# Nanobody mutations at the interface with ferrous iron transport protein A

Target, ferrous iron transport protein A from Flavobacterium: MSEYNASILKKGQSAQITDINIDEIPLKLIEMGCLPGNDIELIQIAPMGDPLFFNVNDSKVAIRKKTASAIYINQESIK

Starting nanobody (VHH): QVQLQESGGGLVQAGGSLRLSCAVSGITFSGAYLYWYRQAPGKQRELVAIIAKPDKTKYADSAKGRFTISRDNTKNTVYLQMDNLKPEDTAVYYCNATYNVQKYWGQGTQVTVSS

This is the structural model for those sequences.
């Protein structure tokens, strides 16, 4: 489960969120749609490797790599 | 068929308390993420509280310290205890669940807090 999280996506990949660790995820990200059942897509990686820029629920959001590791994804949904 | 039914809303004076209930059927309740949202007239729906499995909770700033989300897995019911209510808490309150990556909504219950 923790091996398959948003931080492992490559640029241009998307996946379906299956679970989150709500202790690690700011409420703002939950409000924007970082929740089970929604898709998350890695759009871009910042020049220094962190943060990661995602598309979630048609919103663009910067998420630090550590925080993205608490957003779990379905390995078989990666496309 | 999945059903979520809210109850416990009503009219209350500022400073008072209400307890909302949401009875859930058609899913394995203990495996669900459970939420309370609210929507005031003319405003966007906002997240109030979330209870995740097993029982981790998170609250919006407007609710923290006054509202408590809880659940009873034996009754398949999620609760929102609302204390020290203010007129700005007036809204339709919605129960929401996520189970197996599917989202389900209740019909809402009106809470009105008079000054």
């Amino acid at each position: 489960m923790s091996e398959y999280n948003a931080s492992i996506l490559k640029k241009g990949q998307s996946a379906q969120i299956t679970d989150i660790n709500i202790d690690e995820i700011p409420l703002k990200l939950i409000e924007m749609g970082c929740l089970p059942g929604n898709d998350i897509e890695l759009i871009q990686i910042a020049p220094m490797g962190d943060p990661l820029f995602f598309n979630v629920n048609d919103s663009k959001v910067a998420i630090r790599k550590k925080t993205a590791s608490a957003i779990y994804i379905n390995q078989e949904s990666i496309k | 068929q999945v059903q979520l039914q809210e109850s416990g809303g009503g009219l209350v004076q500022a400073g008072g308390s209400l307890r909302l209930s949401c009875a859930v059927s058609g899913i394995t309740f203990s495996g669900a993420y459970l939420y309370w949202y609210r929507q005031a007239p003319g405003k966007q729906r906002e997240l109030v509280a979330i209870i995740a499995k097993p029982d981790k909770t998170k609250y919006a700033d407007s609710a923290k310290g006054r509202f408590t989300i809880s659940r009873d897995n034996t009754k398949n019911t999620v609760y929102l205890q609302m204390d020290n209510l203010k007129p700005e808490d007036t809204a339709v309150y919605y129960c929401n669940a996520t189970y197996n990556v599917q989202k389900y909504w209740g019909q809402g219950t009106q809470v009105t807090v008079s000054s």

The site combined a hydrophobic patch on the target (Ile20, Ile22, Leu27, Ile30, Leu35, Pro36) with the acidic Asp19, Asp23 and Glu31. All structures, and all verdicts on whether binding rose, fell or held, came from computation rather than measurement. Residues are numbered sequentially along each chain, not by an antibody scheme. Each step mutated the running best and was compared with it.

## CDR1 and CDR2 on the hydrophobic patch

Methionine in place of the binder's Tyr33 was predicted to improve binding, and was kept. The tyrosine had hydrogen-bonded to target Asp19 and the Ile20 backbone and rested against Pro36. Methionine gave up these contacts and lay against Ile20 and Ile22, suggesting that a flexible nonpolar chain suited the isoleucines.

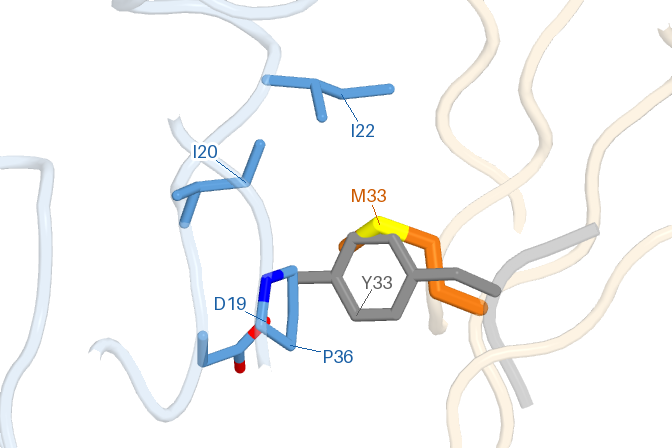
Methionine (orange) in place of Tyr33 (gray), with target Asp19, Ile20, Ile22 and Pro36 in blue. Only one of the repeated predictions is pictured each time, with dashes for its possible hydrogen bonds; the discussion ignores those that don't recur across predictions.

Step 2 combined serine in place of Ala52, arginine in place of both Lys53 and Lys58, and glycine in place of Val101; the predicted effect was strongly unfavorable. Arg53 gained a salt bridge to target Asp19, but Arg58 lost lysine's packing against Leu27 and Ile30, and Gly101 shed most of valine's contact with Gln16, Thr18 and Gly37. The lost packing may have outweighed the gain.

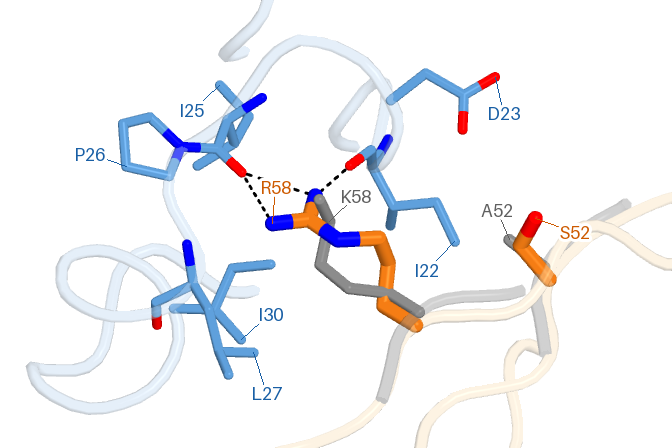
Arginine in place of Lys58 and serine in place of Ala52, with target Ile22, Leu27 and Ile30.

Applied together, leucine in place of Met33 and glutamate in place of Lys56 were predicted to be highly detrimental. Leucine traded target Ile22 for Pro36. Glutamate turned a salt bridge with target Asp23 into a meeting of negative charges, a plausible cause, though not tested alone.

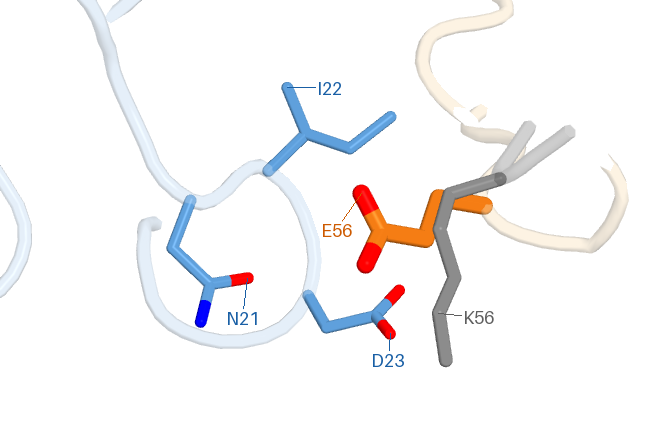
Glutamate in place of Lys56, with target Asn21, Ile22 and Asp23.

With asparagine in place of Tyr35, predicted affinity sank below the running best. The ring had leaned on the target's Leu35, whereas the shorter, polar asparagine made no lasting contact.

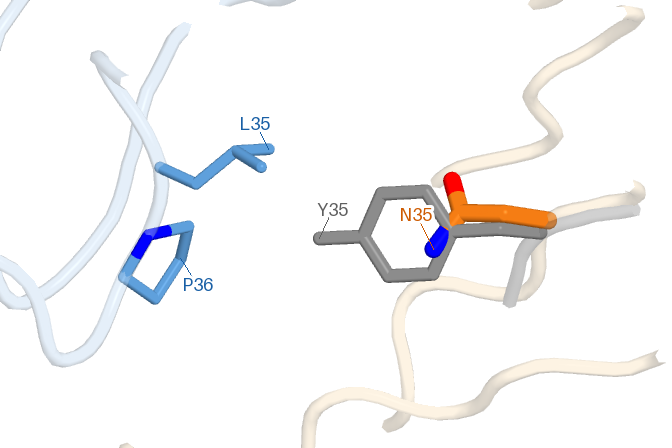
Asparagine in place of Tyr35, with target Leu35 and Pro36.

Tyrosine in place of Lys58 seemed to hurt predicted binding badly, leaving no reliable model of the complex. Lysine had laid its carbon chain against target Ile22, Leu27 and Ile30 while hydrogen-bonding to the backbone of Ile22 and Ile25. A rigid ring presumably could not do both jobs.

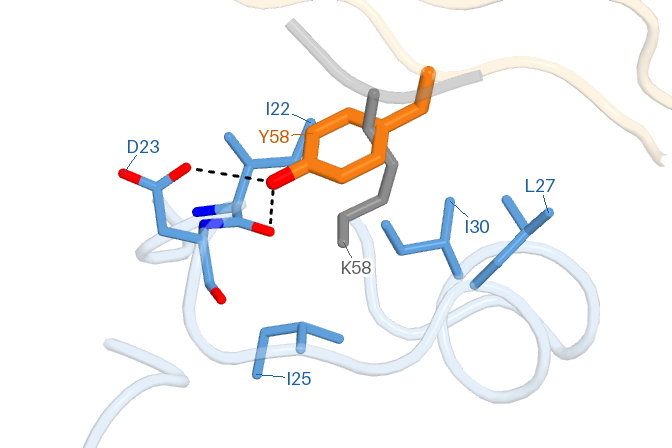
Tyrosine in place of Lys58, with target Ile22, Ile25, Leu27 and Ile30.

## Around target Pro36 and Asp23

In the presence of lysine in place of Thr98, modelled binding appeared greatly diminished, and the nanobody could not be placed with confidence. Threonine had only grazed target Pro36, so a long, charged chain may have been hard to accommodate there.

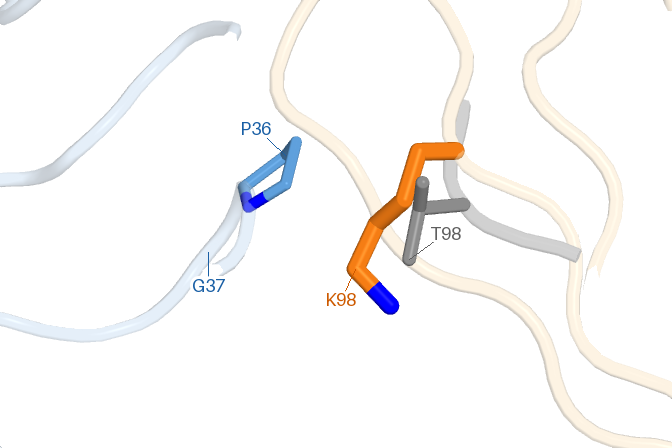
Lysine in place of Thr98, with target Pro36 and Gly37.

Aspartate in place of Ala52, arginine in place of Lys56, asparagine in place of Thr98 and leucine in place of Val101 were together predicted to improve binding, and all were carried forward. Arg56 kept the salt bridge to target Asp23 and added a hydrogen bond to Asn21. Asn98 bonded to the target's Pro36 backbone, and Leu101 covered Thr18, Pro36 and Gly37. Asp52 sat near the like-charged target Asp19, so not every mutation necessarily helped.

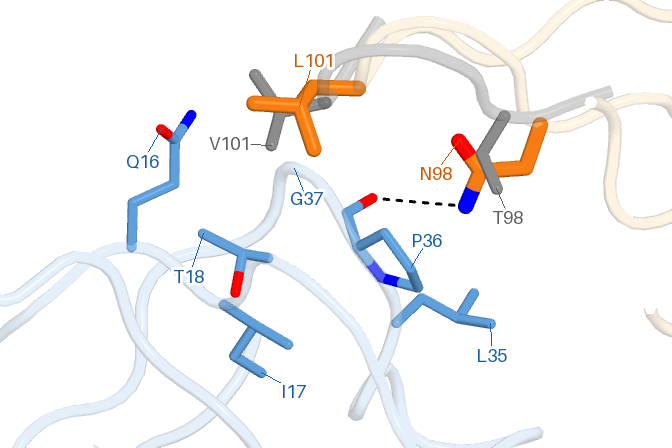
Leucine in place of Val101 and asparagine in place of Thr98, with target Thr18, Pro36 and Gly37.

Step 8 paired lysine in place of Arg56 with aspartate in place of Asn98, and the computed effect was unfavorable. Lysine still engaged target Asn21 and Asp23. Aspartate, which has no side-chain amide to donate a hydrogen bond, lost the link to the Pro36 backbone, making it the likelier cause. The binder's Lys103 also let go of target Asn38.

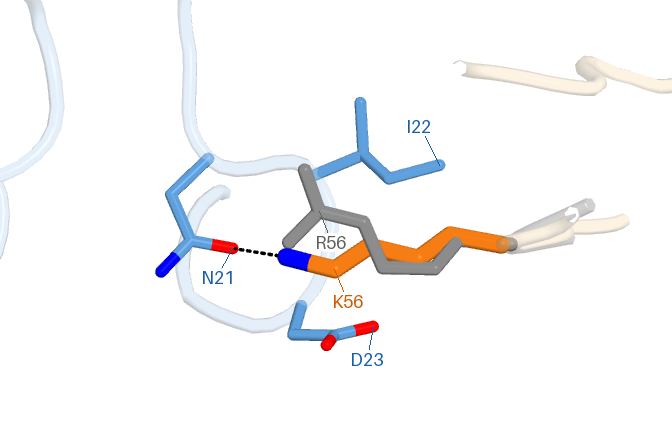
Lysine in place of Arg56, with target Asn21, Ile22 and Asp23.

Tyrosine in place of Arg56 was predicted to be severely detrimental. The ring lay against target Ile22 and Asp23 but formed neither the salt bridge nor the Asn21 hydrogen bond. Packing alone apparently could not replace them.

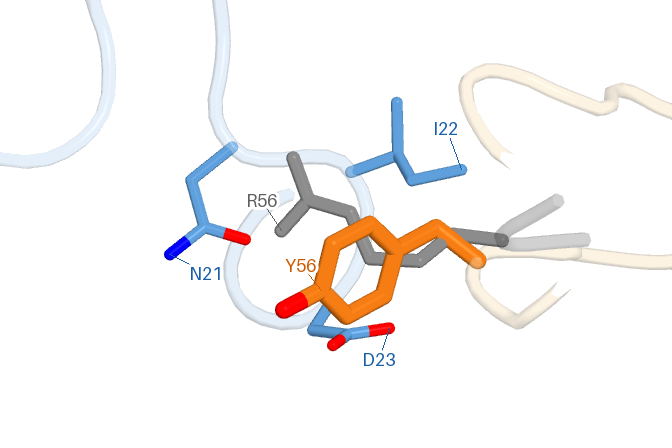
Tyrosine in place of Arg56, with target Asn21, Ile22 and Asp23.

## CDR2 from target Asp19 to Leu27

With arginine alone in place of Lys53, computed affinity rose above the running best, and the mutation was retained. Lysine had made no persistent contact, whereas arginine formed a salt bridge with target Asp19, probably helped by its longer reach. The same mutation had been part of the unfavorable set in step 2, showing how a combination can hide a useful change.

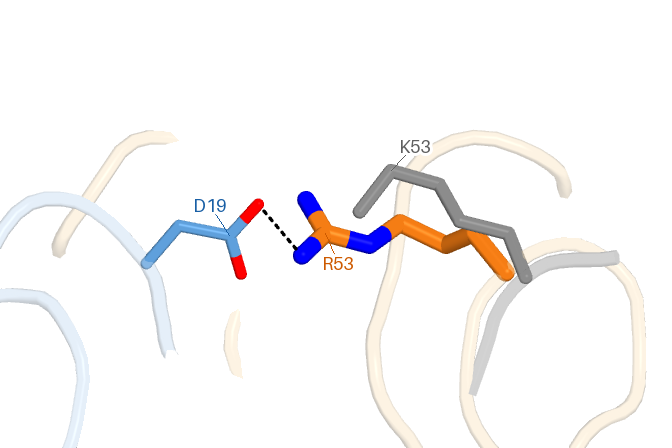
Arginine in place of Lys53, with target Asp19.

Glycine in place of Asp52, valine in place of Thr57, leucine in place of Lys58 and isoleucine in place of Asn98 jointly seemed to hurt predicted binding a great deal. Leu58 and Ile98 still touched target Leu27 and Pro36, respectively, but their nonpolar side chains could not hydrogen-bond to the target backbone. The binder's Leu47 also lost hold of target Glu31.

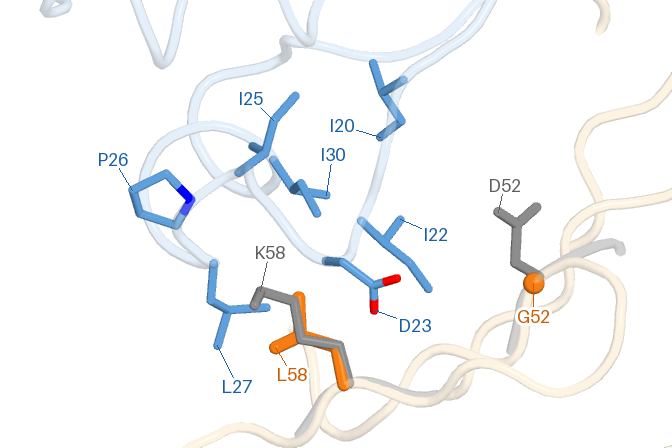
Leucine in place of Lys58 and glycine in place of Asp52, with target Ile22, Ile25 and Leu27.

With tryptophan in place of Tyr59, computed binding appeared sharply diminished. Both rings merely brushed target Leu27, so the contacts did not explain the drop.

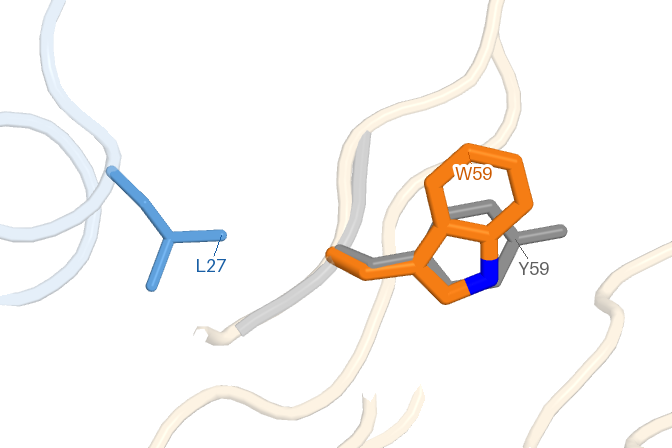
Tryptophan in place of Tyr59, with target Leu27.

## The rim of the interface and the CDR loops

Leucine in place of Tyr35 plus glutamine in place of Lys103 was predicted to improve binding, and this became the running best. The binder's new leucine made only faint contact with the target's Leu35, and glutamine lost lysine's hydrogen bond to target Asn38. The thinner contacts offered no clear reason for the gain.

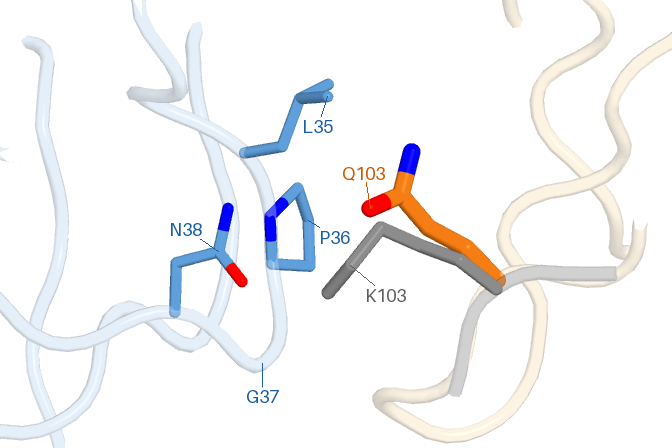
Glutamine in place of Lys103, with target Leu35 and Asn38.

For valine in place of Thr57, the predicted effect was neutral, and threonine stayed. These similarly shaped residues both just skimmed target Ile22, suggesting that this mutation had contributed little to the loss in step 11.

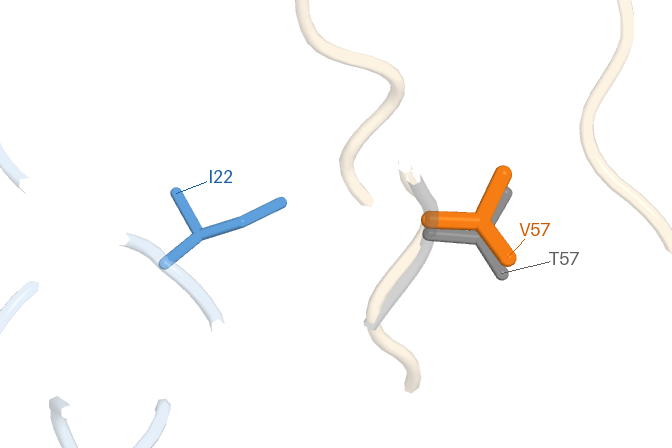
Valine in place of Thr57, with target Ile22.

Tyrosine in place of Arg53, combined with leucine in place of Gln103, was predicted to be detrimental. Leu103 settled against the target's Leu35, but Tyr53 lost the salt bridge to target Asp19. Given step 10, that loss probably mattered more.

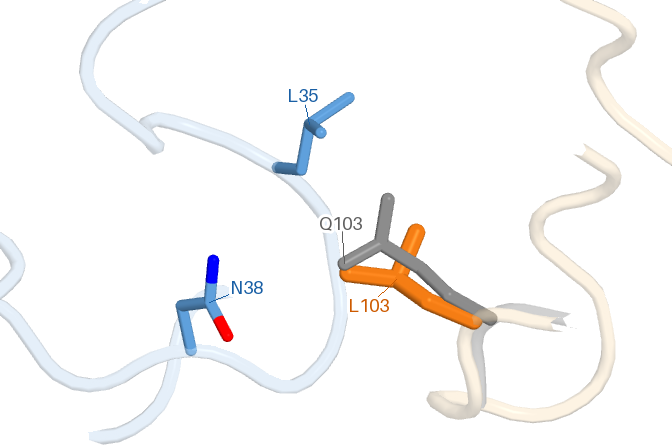
Leucine in place of Gln103, with target Leu35 and Asn38.

With serine in place of the binder's Leu35 and lysine in place of Arg56, modelled affinity stayed level with the running best, which was left unchanged. Serine made no regular contact. In this background Arg56 held only its hydrogen bond to target Asn21, and lysine exchanged that for Ile22 packing and an Asp23 salt bridge. Either basic residue seemed workable.

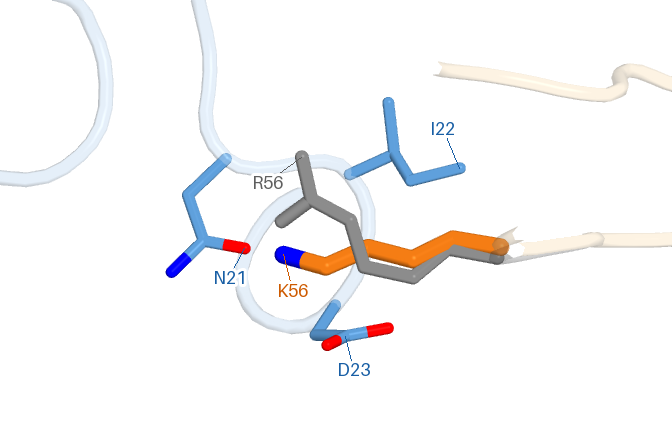
Lysine in place of Arg56, with target Asn21, Ile22 and Asp23.

Histidine in place of Tyr59 seemed binding-neutral in the model and was not adopted. It grazed target Leu27 as tyrosine had, although the binder's Lys58 lost its bond to the target's Ile25 backbone. Beside the tryptophan result, this hinted at a size limit at position 59.

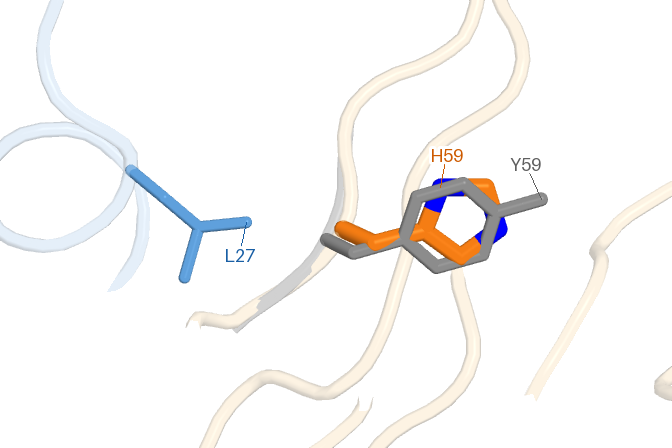
Histidine in place of Tyr59, with target Leu27.

In the presence of threonine in place of Leu101, predicted binding appeared unaffected, and leucine remained. Threonine gave up target Thr18 but still covered Pro36 and Gly37, which was apparently enough.

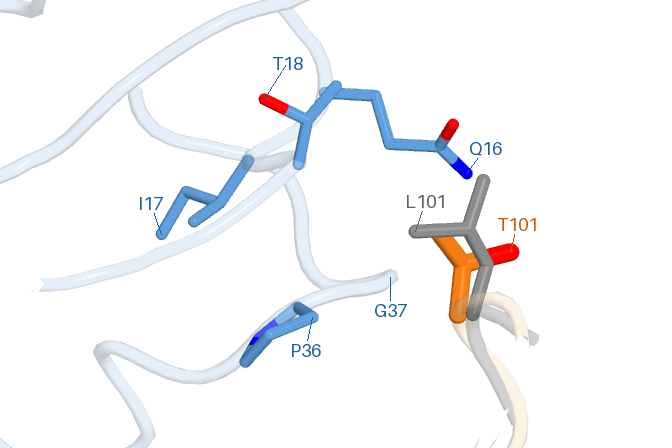
Threonine in place of Leu101, with target Thr18, Pro36 and Gly37.

Tyrosine in place of the binder's Leu35, serine in place of both Asp52 and Arg56, and lysine in place of Arg53 were together predicted to impair binding. Tyrosine regained the target's Leu35, Ser52 removed the like charge near Asp19, and Ser56 hydrogen-bonded to Asp23. However, Lys53 scarcely reached target Asp19, and the missing salt bridge may explain the decline.

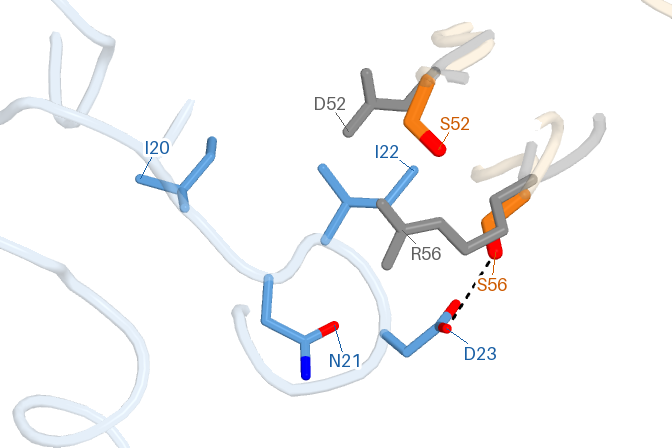
Serine in place of Arg56 and of Asp52, with target Asn21, Ile22 and Asp23.

## The resulting complex

The best design came from step 13: QVQLQESGGGLVQAGGSLRLSCAVSGITFSGAMLLWYRQAPGKQRELVAIIDRPDRTKYADSAKGRFTISRDNTKNTVYLQMDNLKPEDTAVYYCNANYNLQQYWGQGTQVTVSS

It carried Met33, Leu35, Asp52, Arg53, Arg56, Asn98, Leu101 and Gln103. Its interface was modelled with confidence, and it was predicted to bind far better than the starting nanobody.

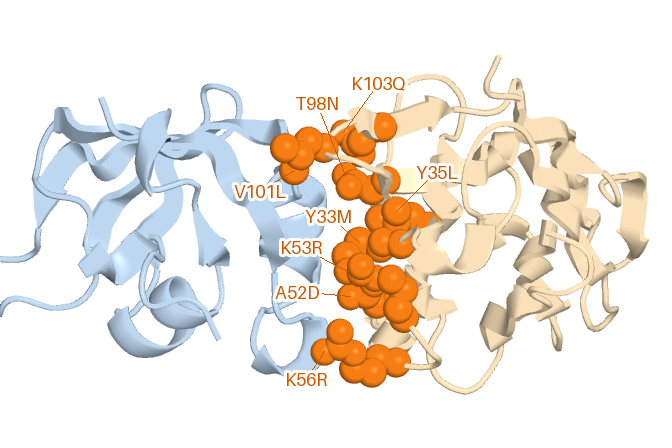
The final complex, with the target pale blue, the binder pale orange and the mutated side chains as orange spheres.

## What this target wants

The predictions favored nonpolar cover for the hydrophobic patch: binder Met33 on target Ile20, and binder Leu47 and Ile50 around target Leu27 and Ile30. Leucine or threonine served at binder position 101, over target Pro36 and Gly37.

They also favored side chains that both packed and hydrogen-bonded to the target backbone. Binder Lys58 did this at target Ile22 and Ile25, and every design replacing it fared much worse. Binder Asn98 did the same at target Pro36. The acidic edge favored positive partners, with arginine at binder position 53 for target Asp19, and arginine or lysine at 56 near target Asn21 and Asp23.

The predictions argued against tyrosine at binder position 56 or 58, tryptophan at 59, lysine at 98 and asparagine at 35, although serine was tolerated at 35 in a paired mutation. Acidic residues at 56 or 98 also looked best avoided, though they were tested only alongside other mutations.